# Shaping a minibinder for ubiquitin-conjugating enzyme E2 S

A protein surface that mixes charged and greasy side chains poses an awkward chemical problem: a binder must shed water to cover it without stranding charges on either side. Our site, made of helices and loops on ubiquitin-conjugating enzyme E2 S, is such a surface.

Target sequence: MSSSSNVENLPPQVLRQVSRELCELVRQPPEGIRVIVNEEDVTDIEATIEGPQGTPYAGGVFKLRLVLPKDFPASPPRGFFTTRIFHPNVAIPSGEICVNTLKKDWKPDLGLQQILLTIKCLLIAPNPESALNEEAGRMLLERYDDYCSRARMMTEIHARPAKHKGNSPQSKAVKMAKEKRRTLKRL

Starting binder, 68 residues: NEEELRGLSEEELLAEYRRLHAQAQRLVEKMKRNGGKDKKDQRRLKYLFRQQDIILRIISEKRKRRRQ

Co-folded model of the target and the binder:
């Protein structure tokens, strides 16, 4: 399904606002949050969130995508973890993240940073009342140590940074810096 | 099946987990190419993830027993 591309469906003024928000996130990122900008499609938004200390996600790096709705910013973006995670508010197999509490309080001027911070807060304090993964939600409520053990195991398997970064670290770092610089220059 | 999995060591369970992960990755790539419209692919991906969840549950139970 190629329905995730929204570049043609968003007004130019919305695209300019998205670019400004991404630029600010690159310049001054929140703790443990990094955005990955696609220079060819500003609506193709990826980010990483470091697993917060004191959670079973600690030590992990979790990649996610934000998908802008057709009426953005009237409705909040949808978020999808692309790194596997055991979490009550994350659906299997899609990785969709439940943002219902943000939807209740969403305002168009809150922006992309607020969505990312809300997702980080879900890692710190899962919401079992809005469980998209019922097993994780039930386990968190009834068998907390088992929930933590399973979440930590998933983090160790899927979310740990590689011992070696694959291709040359120089090549990868240059690619990311080039993408950020291009986005900033176009603003 | 689950009973057969419970008879495996943790090392064997992790090997089976990795095998299922490779299958799921190939299926996700296929689904990206066809836009995810094939219902058989969606059902198979869910099945693969369910099998992996069973494996992790078994590993967690084995680890809990060793600690107790």
């Amino acid at each position: 399904m190629s329905s995730s591309s929204n570049v043609e469906n968003l007004p130019p003024q919305v695209l300019r606002q998205v670019s400004r928000e991404l630029c600010e996130l690159v310049r001054q990122p929140p703790e443990g949050i990094r955005v990955i900008v696609n220079e060819e499609d500003v609506t193709d938004i990826e980010a990483t969130i470091e697993g917060p200390q004191g959670t079973p996600y600690a030590g992990g790096v979790f990649k996610l995508r934000l998908v802008l709705p057709k009426d953005f910013p009237a409705s909040p973006p949808r978020g999808f973890f692309t790194t596997r995670i055991f979490h009550p508010n994350v659906a299997i197999p899609s990785g969709e993240i439940c943002v219902n509490t943000l939807k209740k309080d969403w305002k168009p001027d809150l922006g992309l940073q607020q969505i990312l911070l809300t997702i980080k807060c879900l890692l710190i304090a899962p919401n079992p009342e809005s469980a998209l993964n019922e097993e994780a939600g039930r386990m968190l409520l009834e068998r907390y140590d088992d929930y933590c053990s399973r979440a930590r195991m998933m983090t160790e398997i899927h979310a740990r940074p590689a011992k070696h970064k694959g291709n040359s670290p120089q090549s990868k770092a240059v690619k990311m810096a080039k993408e950020k610089r291009r986005t900033l220059k176009r603003l | 099946n689950e009973e057969e999995l419970r008879g495996l060591s943790e090392e064997e369970l992790l090997a089976e987990y990795r095998r299922l992960h490779a299958q799921a990755q190939r299926l996700v790539e296929k689904m990206k190419r066809n836009g995810g419209k094939d219902k058989k692919d969606q059902r198979r991906l869910k099945y693969l993830f369910r099998q992996q969840d069973i494996i992790l549950r078994i590993i967690s139970e084995k680890r809990k027993r060793r600690r107790q």

Every structure and binding effect here is computed, and none is measured. Each step mutates the best design so far, called the incumbent. The starting binder has no reliably predicted position on the target.

## Step 1: R57T

Problem: Binder R57, in helix 3, has no assignable contacts. Would a smaller, uncharged threonine hold the target more firmly?

Solution: No, the predicted hold is about the same. Placement stays uncertain, and the starting design remains the incumbent.

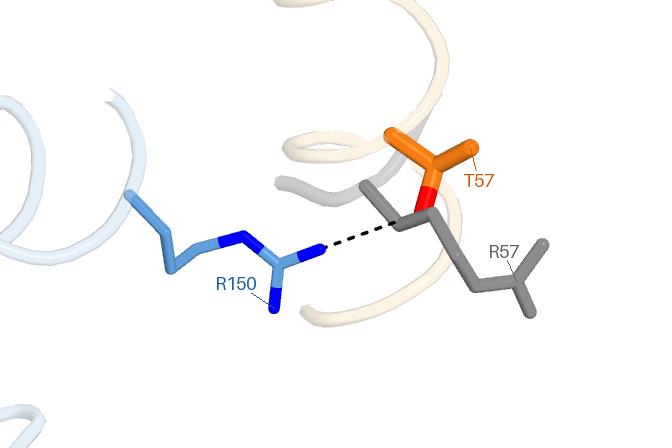
R57T near target R150, with the old side chain gray, the new one orange and the target's residues blue. Dashes in these pictures mark polar contacts in a single prediction; the description keeps to bonds found in a majority of the models.

## Step 2: L45A

Problem: Binder L45, also in helix 3, has no known partner either. Would ordering L45A get us a better binder?

Solution: No, an equivalent one is predicted. Trimming the side chain leaves the docking unresolved, and L45 stays.

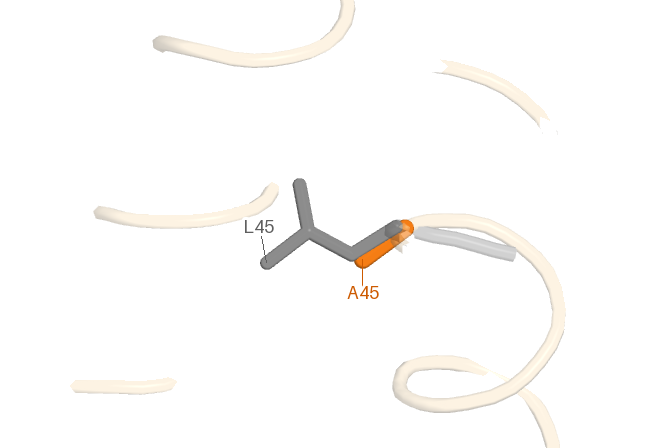
L45A, with the old binder laid onto the new pose and no target residue close enough to draw.

## Step 3: K37G, F49I and D53V

Problem: These mutations alter a binder loop (K37) and helix 3 (F49, D53), all without established contacts. Does binding improve over the incumbent?

Solution: No, predicted binding declines, and all three are dropped. There are no dependable contacts to explain why.

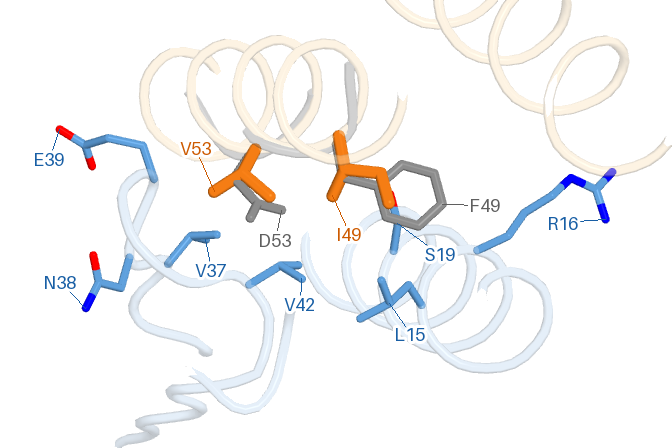
F49I and D53V near target L15, R16, V37 and E39, with the old binder laid onto the new pose.

## Step 4: F49L

Problem: Binder F49 still has no defined partner. True or false: swapping its aromatic ring for leucine changes binding very little.

Solution: False; predicted binding improves greatly, making this the incumbent. The binder now has a credible position, with L49 against target P93. Leucine probably fits this nonpolar loop residue better than the bulkier phenylalanine. Isoleucine came with other mutations in step 3, so its own merit is unknown.

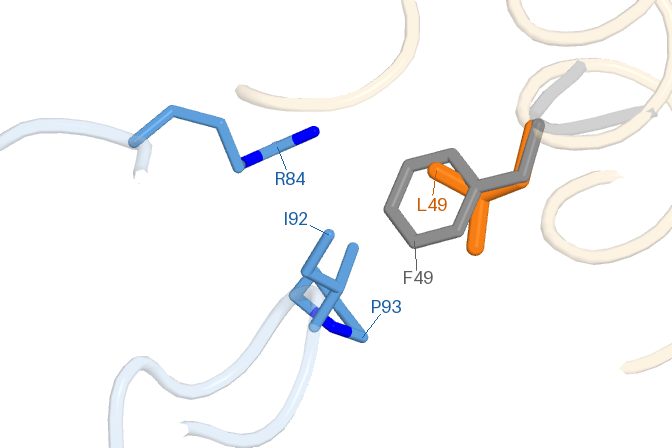
F49L near target R84, I92 and P93, with the old binder laid onto the new pose.

## Step 5: R57T

Problem: Binder R57 now grazes target R150. With threonine there, would the grip be firmer?

Solution: No, the modelled grip is about as firm as before. T57 hydrogen-bonds to target R150, but that bond may simply replace one with water. R57 stays.

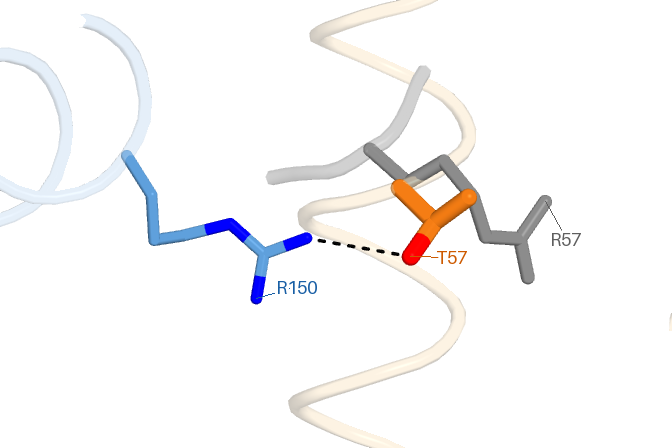
R57T beside target R150.

## Step 6: S60W and K64Y

Problem: In binder helix 3, S60 brushes target M153 and K64 forms a salt bridge with target D146. Would ordering two aromatic replacements give us a better binder?

Solution: No, a far worse one is predicted, and it is discarded. The binder no longer docks convincingly. Tryptophan may crowd the target helix, and tyrosine gives up the charge pairing, but we cannot separate these effects.

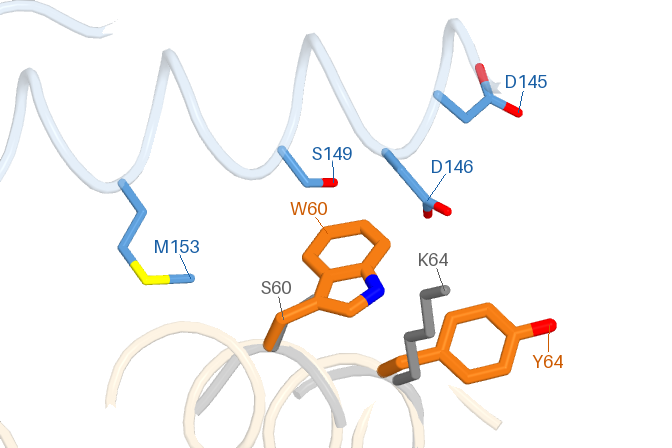
S60W and K64Y laid onto the earlier pose, near target D145, D146, S149 and M153.

## Step 7: D53E

Problem: Binder D53 forms a salt bridge with target R150 while sitting near the like charge of target E135. Does glutamate improve on the incumbent?

Solution: No, computed binding declines sharply and placement becomes uncertain, so D53 stays. The charge is unchanged, which suggests a geometric cause: an extra methylene could misalign the salt bridge or push the acid toward E135.

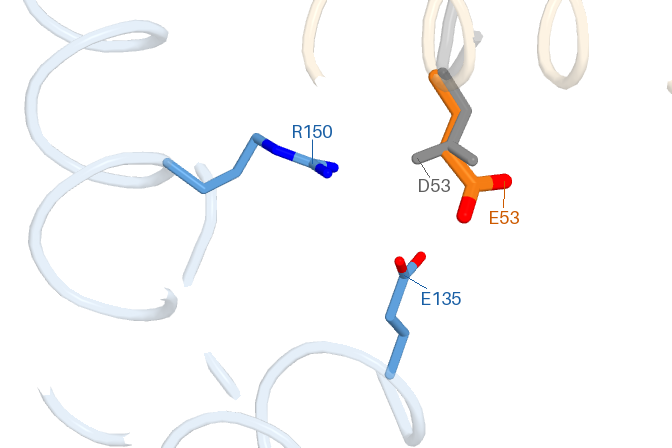
D53E laid onto the earlier pose, near target E135 and R150.

## Step 8: R19Q

Problem: Binder R19, in helix 2, makes no lasting contact with the target. True or false: R19Q changes binding very little.

Solution: True, according to the prediction. Glutamine finds no regular partner either, which probably explains the indifference. The incumbent stands.

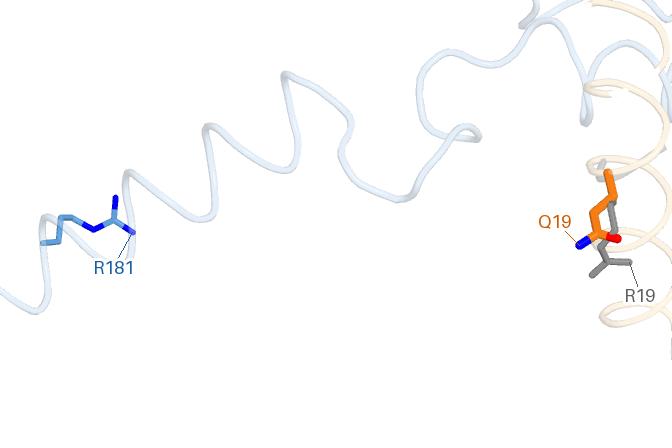
R19Q with target R181.

## Step 9: L14N

Problem: Binder L14, in helix 2, rests against target I157. Had this been asparagine, would the binder hold on more firmly?

Solution: No, it is predicted to hold far less firmly, so L14 stays. The variant has no settled position. A polar amide is likely a poor substitute for leucine against greasy isoleucine.

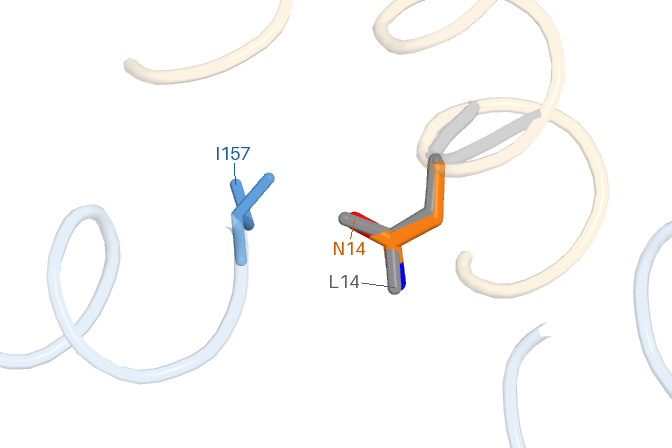
L14N laid onto the earlier pose, beside target I157.

## Step 10: Q52E

Problem: Binder Q52, in helix 3, only just reaches target R84. Would ordering Q52E give us a better binder?

Solution: Yes, a better one is predicted, and it becomes the incumbent. E52 forms a salt bridge with R84, the likely source of the gain, since glutamate adds a complementary charge with little change in shape. Elsewhere, binder H21 settles against target R84, and binder R63 against target M153.

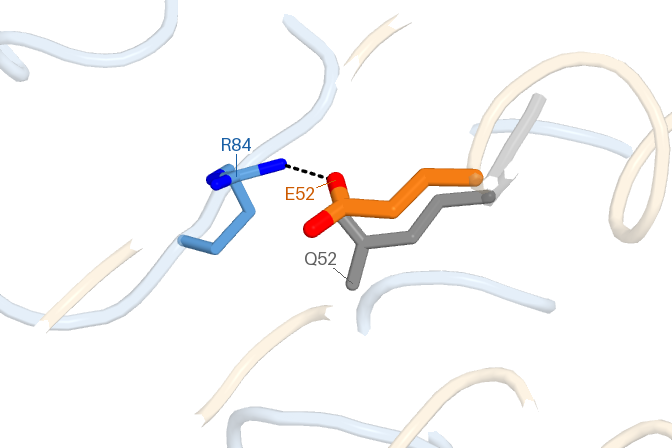
Q52E beside target R84.

## Step 11: L8K, E29Q and L49K

Problem: Binder loop residue L8 has no regular partner, E29 in helix 2 skims target M1, and L49 leans on target P93. Does mutating all three improve binding?

Solution: No, predicted binding declines steeply, leaving no trustworthy pose, and the set is rejected. Placing charged lysine against P93 is a plausible cause, although it is not tested alone.

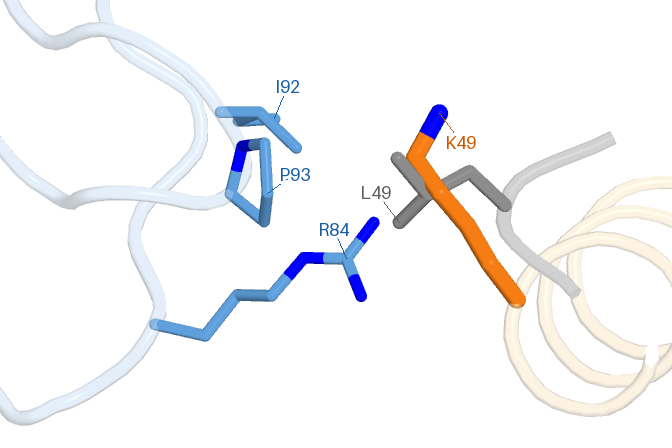
L49K near target R84, I92 and P93.

## Step 12: L56F

Problem: Binder L56, in helix 3, nestles among target R150, M153 and M154. True or false: phenylalanine here changes binding very little.

Solution: False; modelled binding deteriorates greatly, and L56 stays. F56 keeps those neighbors and adds target I157, while binder L49 reaches target I92. However, binder R18 loses its hydrogen bond to the I157 backbone, and binder R63 leaves M153. The larger ring may wedge the surrounding interface out of alignment.

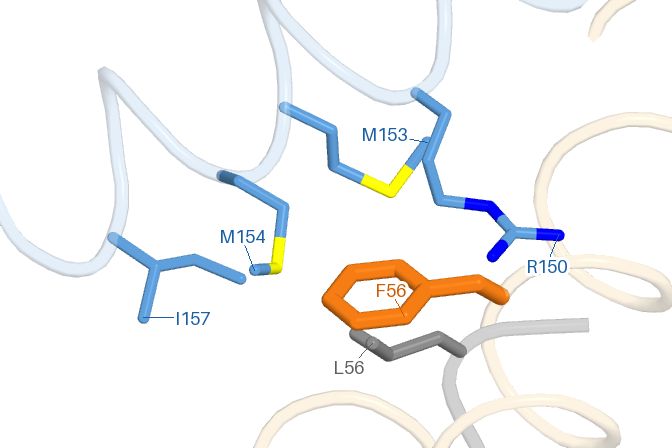
L56F among target R150, M153, M154 and I157.

## Step 13: R19M and V28M

Problem: In binder helix 2, R19 lacks a stable partner and V28 touches target P93. With methionine at both positions, would the hold be firmer?

Solution: Yes, the predicted hold is firmer, and both mutations carry forward. M19 remains unengaged and M28 still meets P93. Binder E11 and A15 gain contact with target A173, and A15 also with target V174. Flexible methionine may fit the proline better, but either mutation could be responsible.

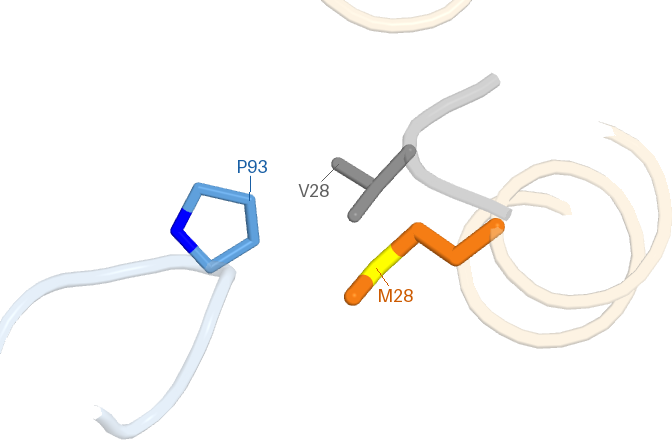
V28M beside target P93.

## Step 14: M19R, A24V and R57T

Problem: Binder M19 and A24 in helix 2, and R57 in helix 3, currently make no consistent target contacts. Would ordering this triple mutant give us a better binder?

Solution: Yes, it is predicted to be better and becomes the incumbent. The restored R19 has no lasting partner, V24 lightly touches target R84 and P93, and T57 hydrogen-bonds to target R150. Meanwhile, binder A15, E16 and R18 lose contact with target A173, R181 and Q170, respectively. Since R57T alone makes little difference in earlier backgrounds, valine filling space beside the loop is a tempting but unproven explanation.

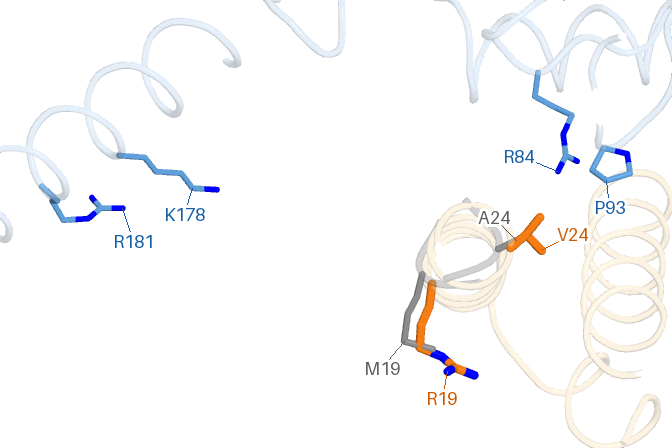
M19R and A24V with target R84, P93, K178 and R181.

## Step 15: H21F, I59A and S60V

Problem: Binder H21, in helix 2, lies against target R84 and H158 and hydrogen-bonds to R84. In helix 3, I59 touches target M153 and S60 hydrogen-bonds to target R150. Do these mutations improve on the incumbent?

Solution: Yes, predicted binding improves, and all three are kept. Both hydrogen bonds disappear, but F21 retains its neighbors, A59 still meets M153, and V60 covers target S149, R150 and M153. Binder K64 gains a salt bridge with target D145, while binder L56 loses M153. Better nonpolar packing may outweigh the lost bonds, though no single mutation can claim the credit.

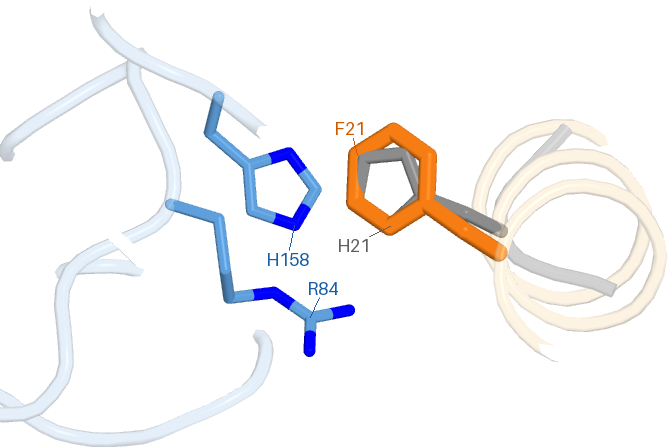
H21F beside target R84 and H158.

## The final design

Step 15 yields the best design overall, with a confidently modelled interface and far better predicted binding than the start.

Final sequence: NEEELRGLSEEELLAEYRRLFAQVQRLMEKMKRNGGKDKKDQRRLKYLLRQEDIILTIAVEKRKRRRQ

It carries H21F, A24V, V28M, F49L, Q52E, R57T, I59A and S60V.

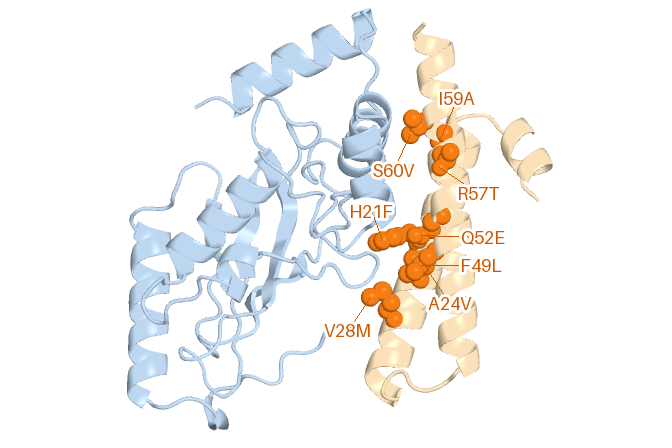
The final complex, with the target pale blue, the binder pale orange and side chains that differ from the start as orange spheres.

## What this target wants

The predictions favor well-fitted nonpolar side chains on two patches. At target P93, binder L49 has the clearest support, joined by M28 and L45. Along the target helix spanning R150 to H158, the predictions favor leucine at binder positions 14 and 56. Small A59 and V60 and aromatic Y17 and F21 also line this patch, though none is tested alone.

Around that packing, the favored design matches charges: binder E52 with target R84, the short acid D53 with target R150, R63 with target E156, and K64 with target D145 and D146.

The predictions argue against asparagine at binder position 14, a longer acid at 53, and phenylalanine at 49 or 56. Lysine at 49 and aromatics at 60 and 64 are also suspect, on the weaker evidence of combined mutations.